The binder covered a largely helical surface of a DUF4142 domain-containing protein, where leucine, isoleucine, methionine and aromatic side chains formed a long nonpolar patch bordered by acidic residues and a short loop. It was an 83-residue minibinder that met this surface with its first and third helices. All structures and outcomes here were predicted by a model rather than measured, and real binding may differ.

Target sequence: MKHATVAAAFFGAMILLAGCGQGKVEGKDISASSSAKDIGKAYVAELTRIADALETVEDEASARAAAADIRKAADGLKNMEEELGGEISGIKAMQIFGSNYQQLADAQLRMMTALTQLQAEHPELMEIIGEETDRLGQ

Starting binder: NDPNSPEGRGKRTYYRLIYKLTKKGVEILYDVFKYLYDESDKLAELTEQGKELKKLFKGKNKDELNFDDALKLTKFFKEVAAQ

Co-folded model of the target and the binder:
Amino acid sequence: MKHATVAAAFFGAMILLAGCGQGKVEGKDISASSSAKDIGKAYVAELTRIADALETVEDEASARAAAADIRKAADGLKNMEEELGGEISGIKAMQIFGSNYQQLADAQLRMMTALTQLQAEHPELMEIIGEETDRLGQ
Amino acid sequence: NDPNSPEGRGKRTYYRLIYKLTKKGVEILYDVFKYLYDESDKLAELTEQGKELKKLFKGKNKDELNFDDALKLTKFFKEVAAQ
């Protein structure tokens, strides 16, 4: 019973994550020789980048900044798939995440929750994100 | 949808990219779930959520999960990992 401070914890996480991903795209460090542990860590880092970006969106400027971060994450994930010969699936998913799926689930849930909230509360900002990711991918 | 309109461009591109990225993570978690819980059954049988997910995914491919299915799967892994 006690706390309506869940939002404060959420803001605290956003503050901590504001410094992450300073130009480095972890998925672009992955090669065919990378360990399963490093691959999983890089994958989670790119999903975390997306979640962090979506969680910062409150106006047009932050929507454009988020689109840039989402594009970086997409590029990192694409590089990983190219280096691994395709999507992470089946037994490869178990090799990479079977003992470490907690971090993937956390990043995934944060990303999906932020998406749901933005779509419901700020559909116009979601449109800006979509338009800006198109522009940046040219 | 018209890809040249502001609405079509924004909606189509956004849904394609960000939801495609979301789907990749969900399908990985689905594959982990199938290997860990279909092979063993032990952890899925210990929670009502695990039993529901096993039932929900019976007869479904991972590309057939809607967004709500994906949330249930993701929350299951977060809840189970917290134990």

On binder helix 1, I18, L21, I28 and V32 lay against nonpolar target side chains, while K24 formed a salt bridge with target E81. Helix 3 covered the target from Y101 to M112. Every mutation was made in the binder, on the working design, meaning the best one found up to that point.

The binder bearing L29Y was predicted to engage the target far less tightly than the starting design. On helix 1, L29 had rested against target L104, A105 and Q108. The tyrosine hydrogen-bonded to the backbone of L104 and A105 but gave up Q108. The binder also lost the salt bridge from K24 to target E81 and the hydrogen bond from D31 to target G90, suggesting that the bulky ring disturbed how the helix sat. The mutation was dropped.

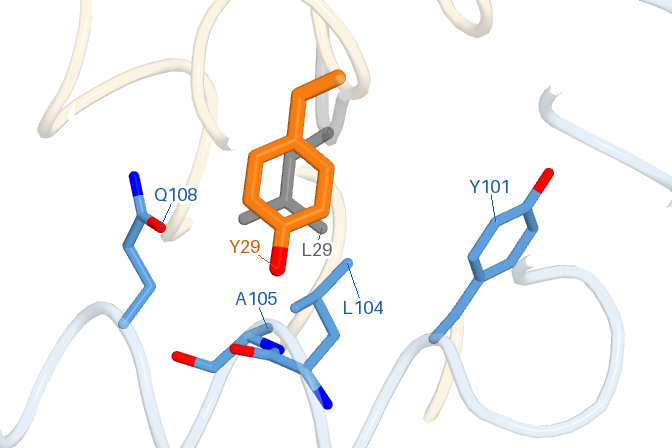
L29Y beside target Y101, L104, A105 and Q108, with the old side chain in gray, the new one in orange and target residues in blue. In every panel, a dashed line is a polar contact in that particular model; the text counts only contacts that most of the models share.

L29V with L71R probably left the binder holding the target less tightly, according to the model. The shorter valine kept only target L104. On helix 3, L71 had lain against target M112, whereas the arginine merely grazed L109, M112 and T113. Both changes thinned nonpolar contact, so either could have been responsible, and neither was kept.

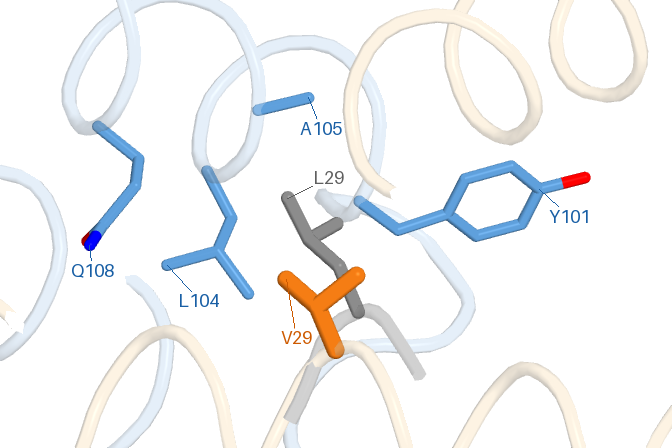
L29V with target Y101, L104, A105 and Q108.

With L36K, the predicted interaction was reinforced. Binder L36, on helix 1, had touched only target M94. The lysine preserved that contact, reached Y101 and hydrogen-bonded to the backbone of G98. Lysine plausibly suited this spot because its hydrocarbon stem can lie along nonpolar groups while its amine meets a carbonyl. Binder L29 also gained contact with target Y101, including a hydrogen bond from its own backbone. This variant became the working design.

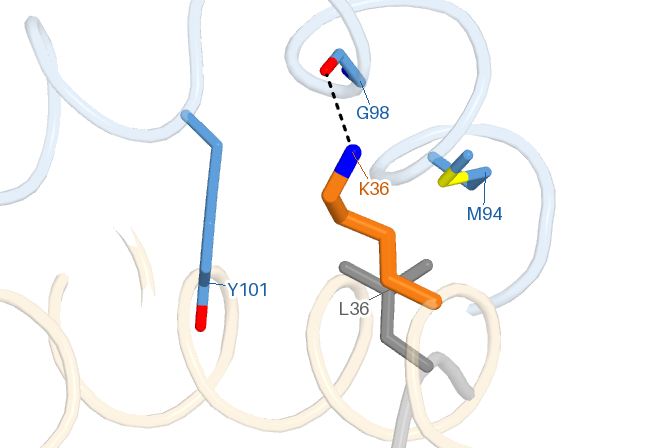
L36K with target M94, G98 and Y101.

The variant carrying G10R was expected to engage the target about as tightly as the working design. Binder G10, early in helix 1, had only brushed target E127, while the arginine lay against P123, E124 and E127. The pose shifted: binder R16 gained a salt bridge to target D134, but binder L29 and V32 lost target Y101. Gains at one end of the helix may have cancelled losses at the other. Glycine was retained.

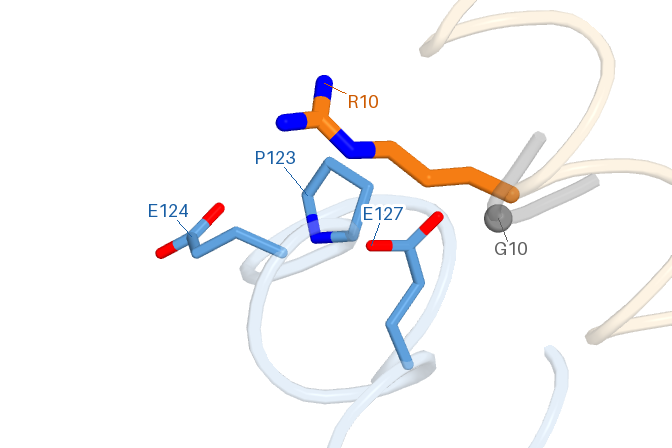
G10R with target P123, E124 and E127, the old binder superimposed on the new pose.

K11G together with L21R most likely left the modelled binder far more weakly bound. On helix 1, K11 had skimmed target E127 and L21 had contacted target M111. The variant could not be placed on the target with confidence, so its contacts could not be read. Burying a charge at position 21 was a plausible cause, though glycine could also have destabilized the helix. The pair was discarded.

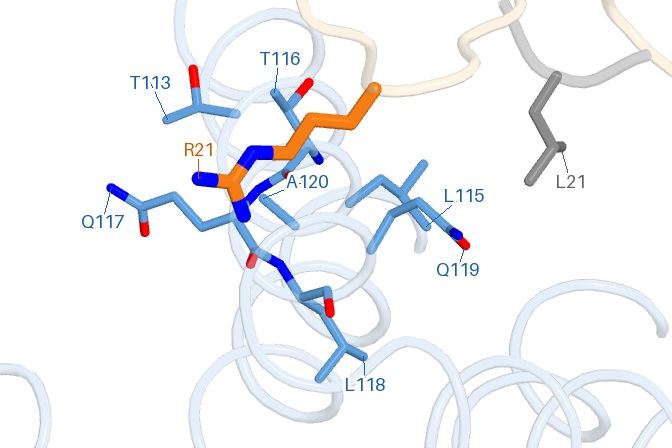
L21R with target T113, L115, T116, Q117, L118, Q119 and A120, the variant superimposed on the earlier design's pose.

Due to Y14H and Y35R, the computed interaction was undermined. Both sat on helix 1. The histidine kept the tyrosine's contact with target M126 and added G130, and the arginine met target G90, I91 and M94 just as Y35 had. These contacts did not explain the decline. Elsewhere, binder E27 came close to the like-charged target E87, and the backbone of binder L29 lost its hydrogen bond to target Y101, either of which may have contributed. Both tyrosines stayed.

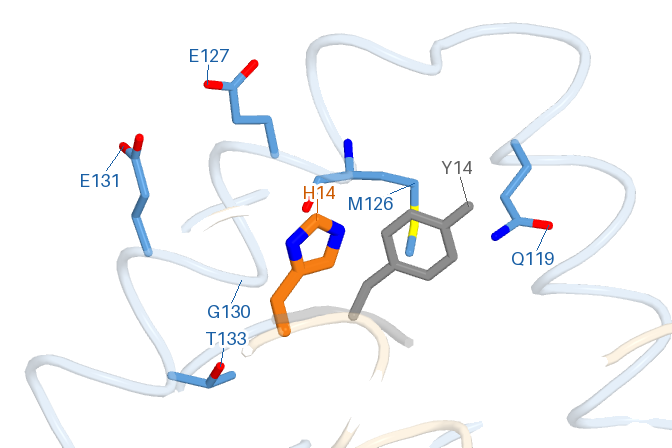
Y14H with target Q119, M126, E127, G130, E131 and T133.

The binder with I28L was predicted to hold the target about as tightly as the working design did. In the middle of helix 1, I28 had sat against the aromatic target residues Y43 and F97. Leucine kept both and added I88, while binder K24 gained a salt bridge to target E87 and a hydrogen bond to the backbone of target I88. The added contacts brought no clear benefit, and the mutation was not carried forward.

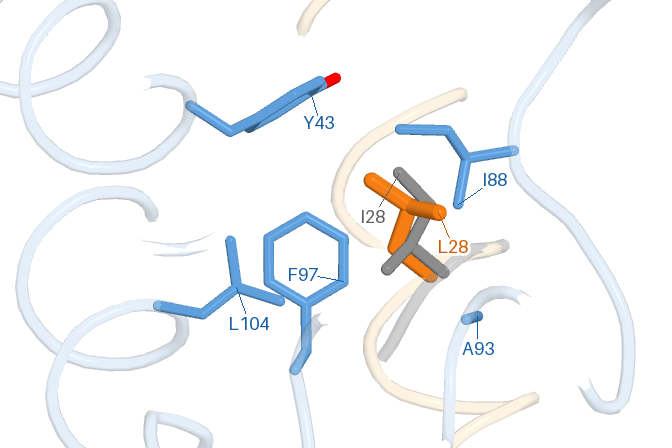
I28L with target Y43, I88, A93, F97 and L104.

Y35F probably left binding just as tight, going by the prediction. Phenylalanine covered target G90, I91 and M94 as the tyrosine had. Since the mutation removed only the hydroxyl, that group appeared to contribute little, with the ring supplying the contact. The working design was unchanged.

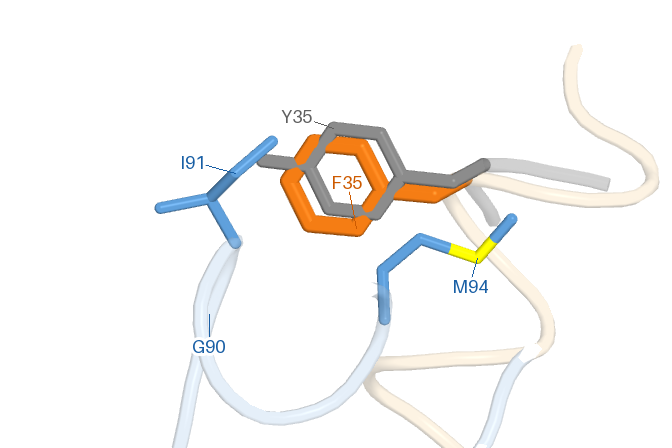
Y35F with target G90, I91 and M94.

With G10W and Y35S, the modelled interaction was weakened. Where binder G10 had been at the fringe of target E127, the tryptophan found no lasting partner. The serine kept target M94 but lost G90 and I91, presumably being too small to span the surface the ring had covered. That loss was the more visible explanation, although the pairing prevented a firm assignment. Neither mutation was adopted.

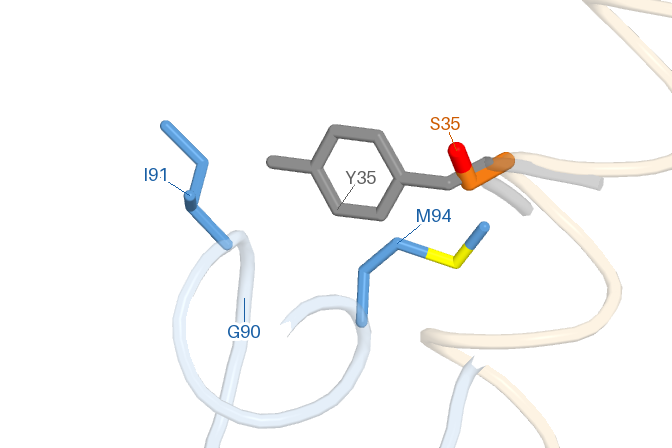
Y35S with target G90, I91 and M94.

The variant bearing K24Y engaged the target about as tightly as the working design in the prediction. This helix 1 position exchanged its salt bridge to target E81 for contact between the tyrosine and target E87 in the loop. A backbone hydrogen bond to target Q108 also passed from binder T22 to L21. The salt bridge thus seemed replaceable, but with no advantage from the swap, lysine remained.

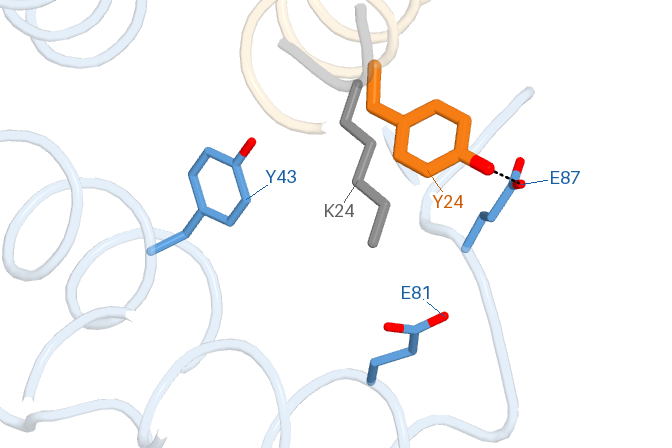
K24Y with target Y43, E81 and E87.

I28Q combined with Y35D was expected to leave the binder less tightly attached. Isoleucine had made nonpolar contact with target Y43 and F97; glutamine hydrogen-bonded to Y43 and the backbone of I88 and lay against A93 and F97. The aspartate lost target G90 and I91, keeping only M94, from which binder V32 and K36 both parted. The new hydrogen bonds may not have repaid the cost of stripping water from polar groups on a greasy surface, though the two mutations were not separated. Both were set aside.

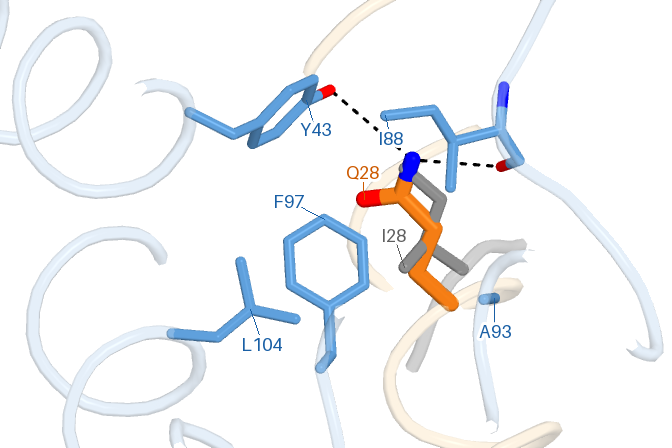
I28Q with target Y43, I88, A93, F97 and L104.

After I28M, the predicted interaction was essentially undisturbed. Methionine retained target Y43 and F97 and also reached I88 and L104. Taken with the leucine variant, this suggested a pocket that accepted several nonpolar shapes of similar size without rewarding extra reach. Isoleucine stayed in the working design.

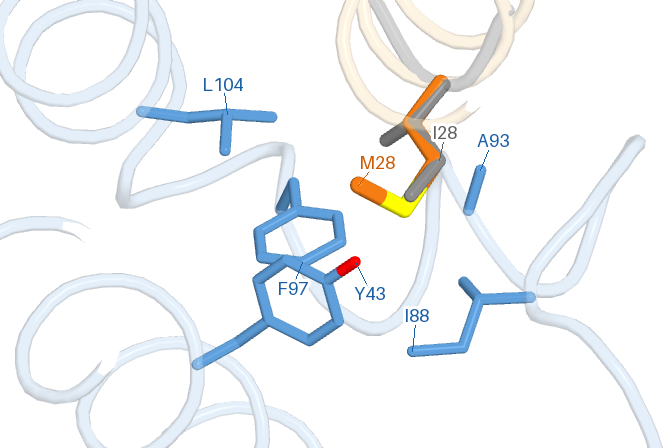
I28M with target Y43, I88, A93, F97 and L104.

The binder bearing T13K and K78L was predicted to engage the target more tightly than the working design. On helix 1, T13 had made glancing contact with target D134, and the lysine had no consistent partner. On helix 3, K78 had formed a salt bridge with target D106 and touched L109; leucine gave up the charge pairing and settled against A105, D106 and L109. Binder I18 also gained target I70, and binder L21 gained target I50 and A74, while binder L29 lost target Y101. Nonpolar cover at position 78 may have been worth more than the salt bridge, but an indirect effect of T13K could not be excluded. Both mutations entered the working design.

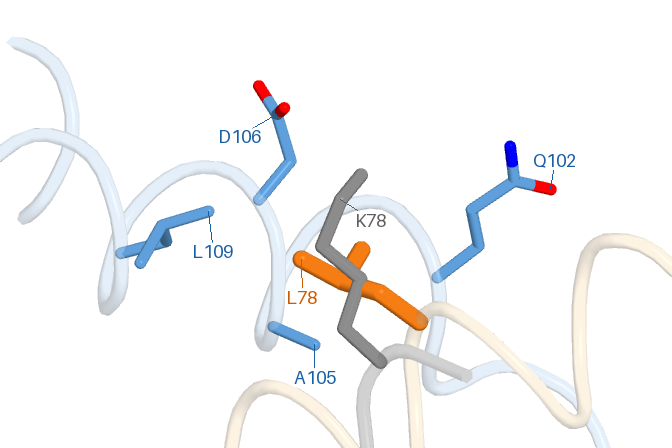
K78L with target Q102, A105, D106 and L109.

L73I probably loosened the binder's modelled hold on the target. Neither leucine nor isoleucine at this helix 3 position had a stable target contact, so direct contacts offered no explanation. Elsewhere, binder Y19 lost target L115 and binder K36 lost its close fit against target G98, while binder T22 regained target M112. Isoleucine branches next to the backbone and favors helices less than leucine, so it may have altered the binder's own fold. Leucine was kept.

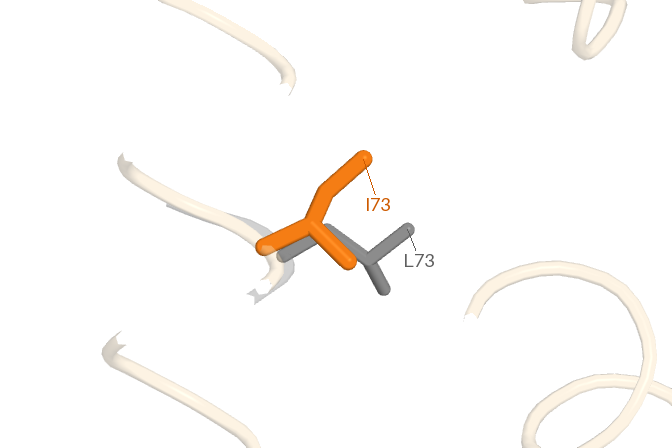
L73I, with no target residue near enough to be drawn.

Due to A70V, the computed interaction was severely undermined. Alanine and valine at this helix 3 position both contacted target M112. Binder Y14, Y15 and T22 gained target G130, Q119 and M112 respectively, while binder Y19 and K36 lost the same contacts as with L73I. These exchanges did not account for so large a drop. One possibility was that the space suited a methyl group and the branched valine crowded it. The variant was rejected.

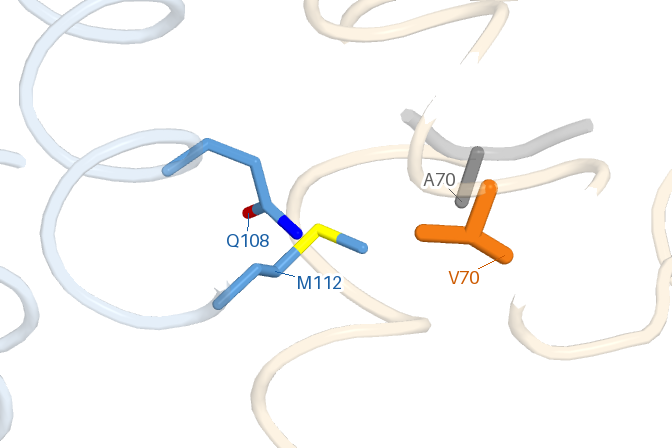
A70V with target Q108 and M112.

The binder carrying both G10R and I28L was expected to engage the target less tightly than the working design. Binder G10 now had no regular target contact, and the arginine only brushed target P123. Leucine met the same target residues as isoleucine, namely Y43, I88, F97 and L104. Along helix 1, L29 gained target Q108, but Y19, T22 and V32 lost target L115, M111 and A93 respectively, perhaps reflecting a poorer seating. Each mutation had been neutral alone before T13K and K78L, so either the pairing or the changed background could have mattered. Neither was retained.

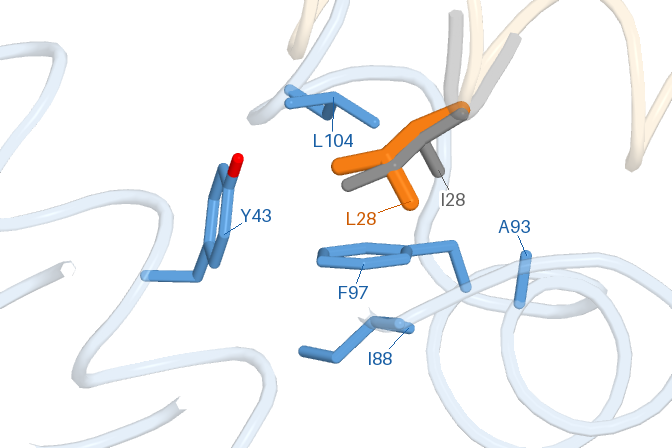
I28L, in the variant also carrying G10R, with target Y43, I88, A93, F97 and L104.

The best design overall carried T13K, L36K and K78L. It was predicted to bind far better than the starting binder, and its interface was modelled with confidence.

Final binder: NDPNSPEGRGKRKYYRLIYKLTKKGVEILYDVFKYKYDESDKLAELTEQGKELKKLFKGKNKDELNFDDALKLTKFFLEVAAQ

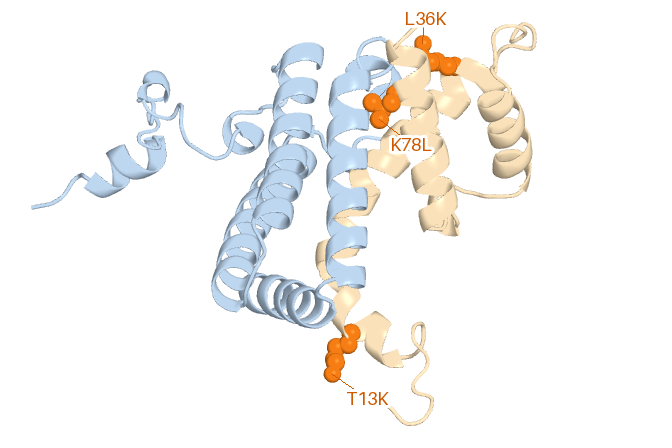
The whole final complex, with the target in pale blue, the binder in pale orange and the side chains that differ from the start as orange spheres.

Overall, the predictions favored a nonpolar binder face with polar groups at its edges. On helix 1, I18 met target I70 and L115, L21 met target I50 and A74, and V32 met target A93, M94 and F97. Binder position 28 suited a medium-sized nonpolar side chain against target Y43 and F97, position 29 did best with leucine against target L104 and A105, and position 35 accepted tyrosine or phenylalanine over target G90, I91 and M94. Lysine at binder position 36, within reach of the backbone of target G98, gave the only gain traced to a single mutation. On helix 3, the favored arrangement placed a small A70, with F67 and L71, against target M112, and L78, introduced alongside K13, over target A105 and L109.

The predictions argued most directly against tyrosine at binder position 29 and against the beta-branched valine at 70 and isoleucine at 73. With less certainty, because these came in paired variants, they also disfavored arginine at 21 or 71, glutamine at 28, valine at 29, and a small or charged side chain in place of the ring at 35.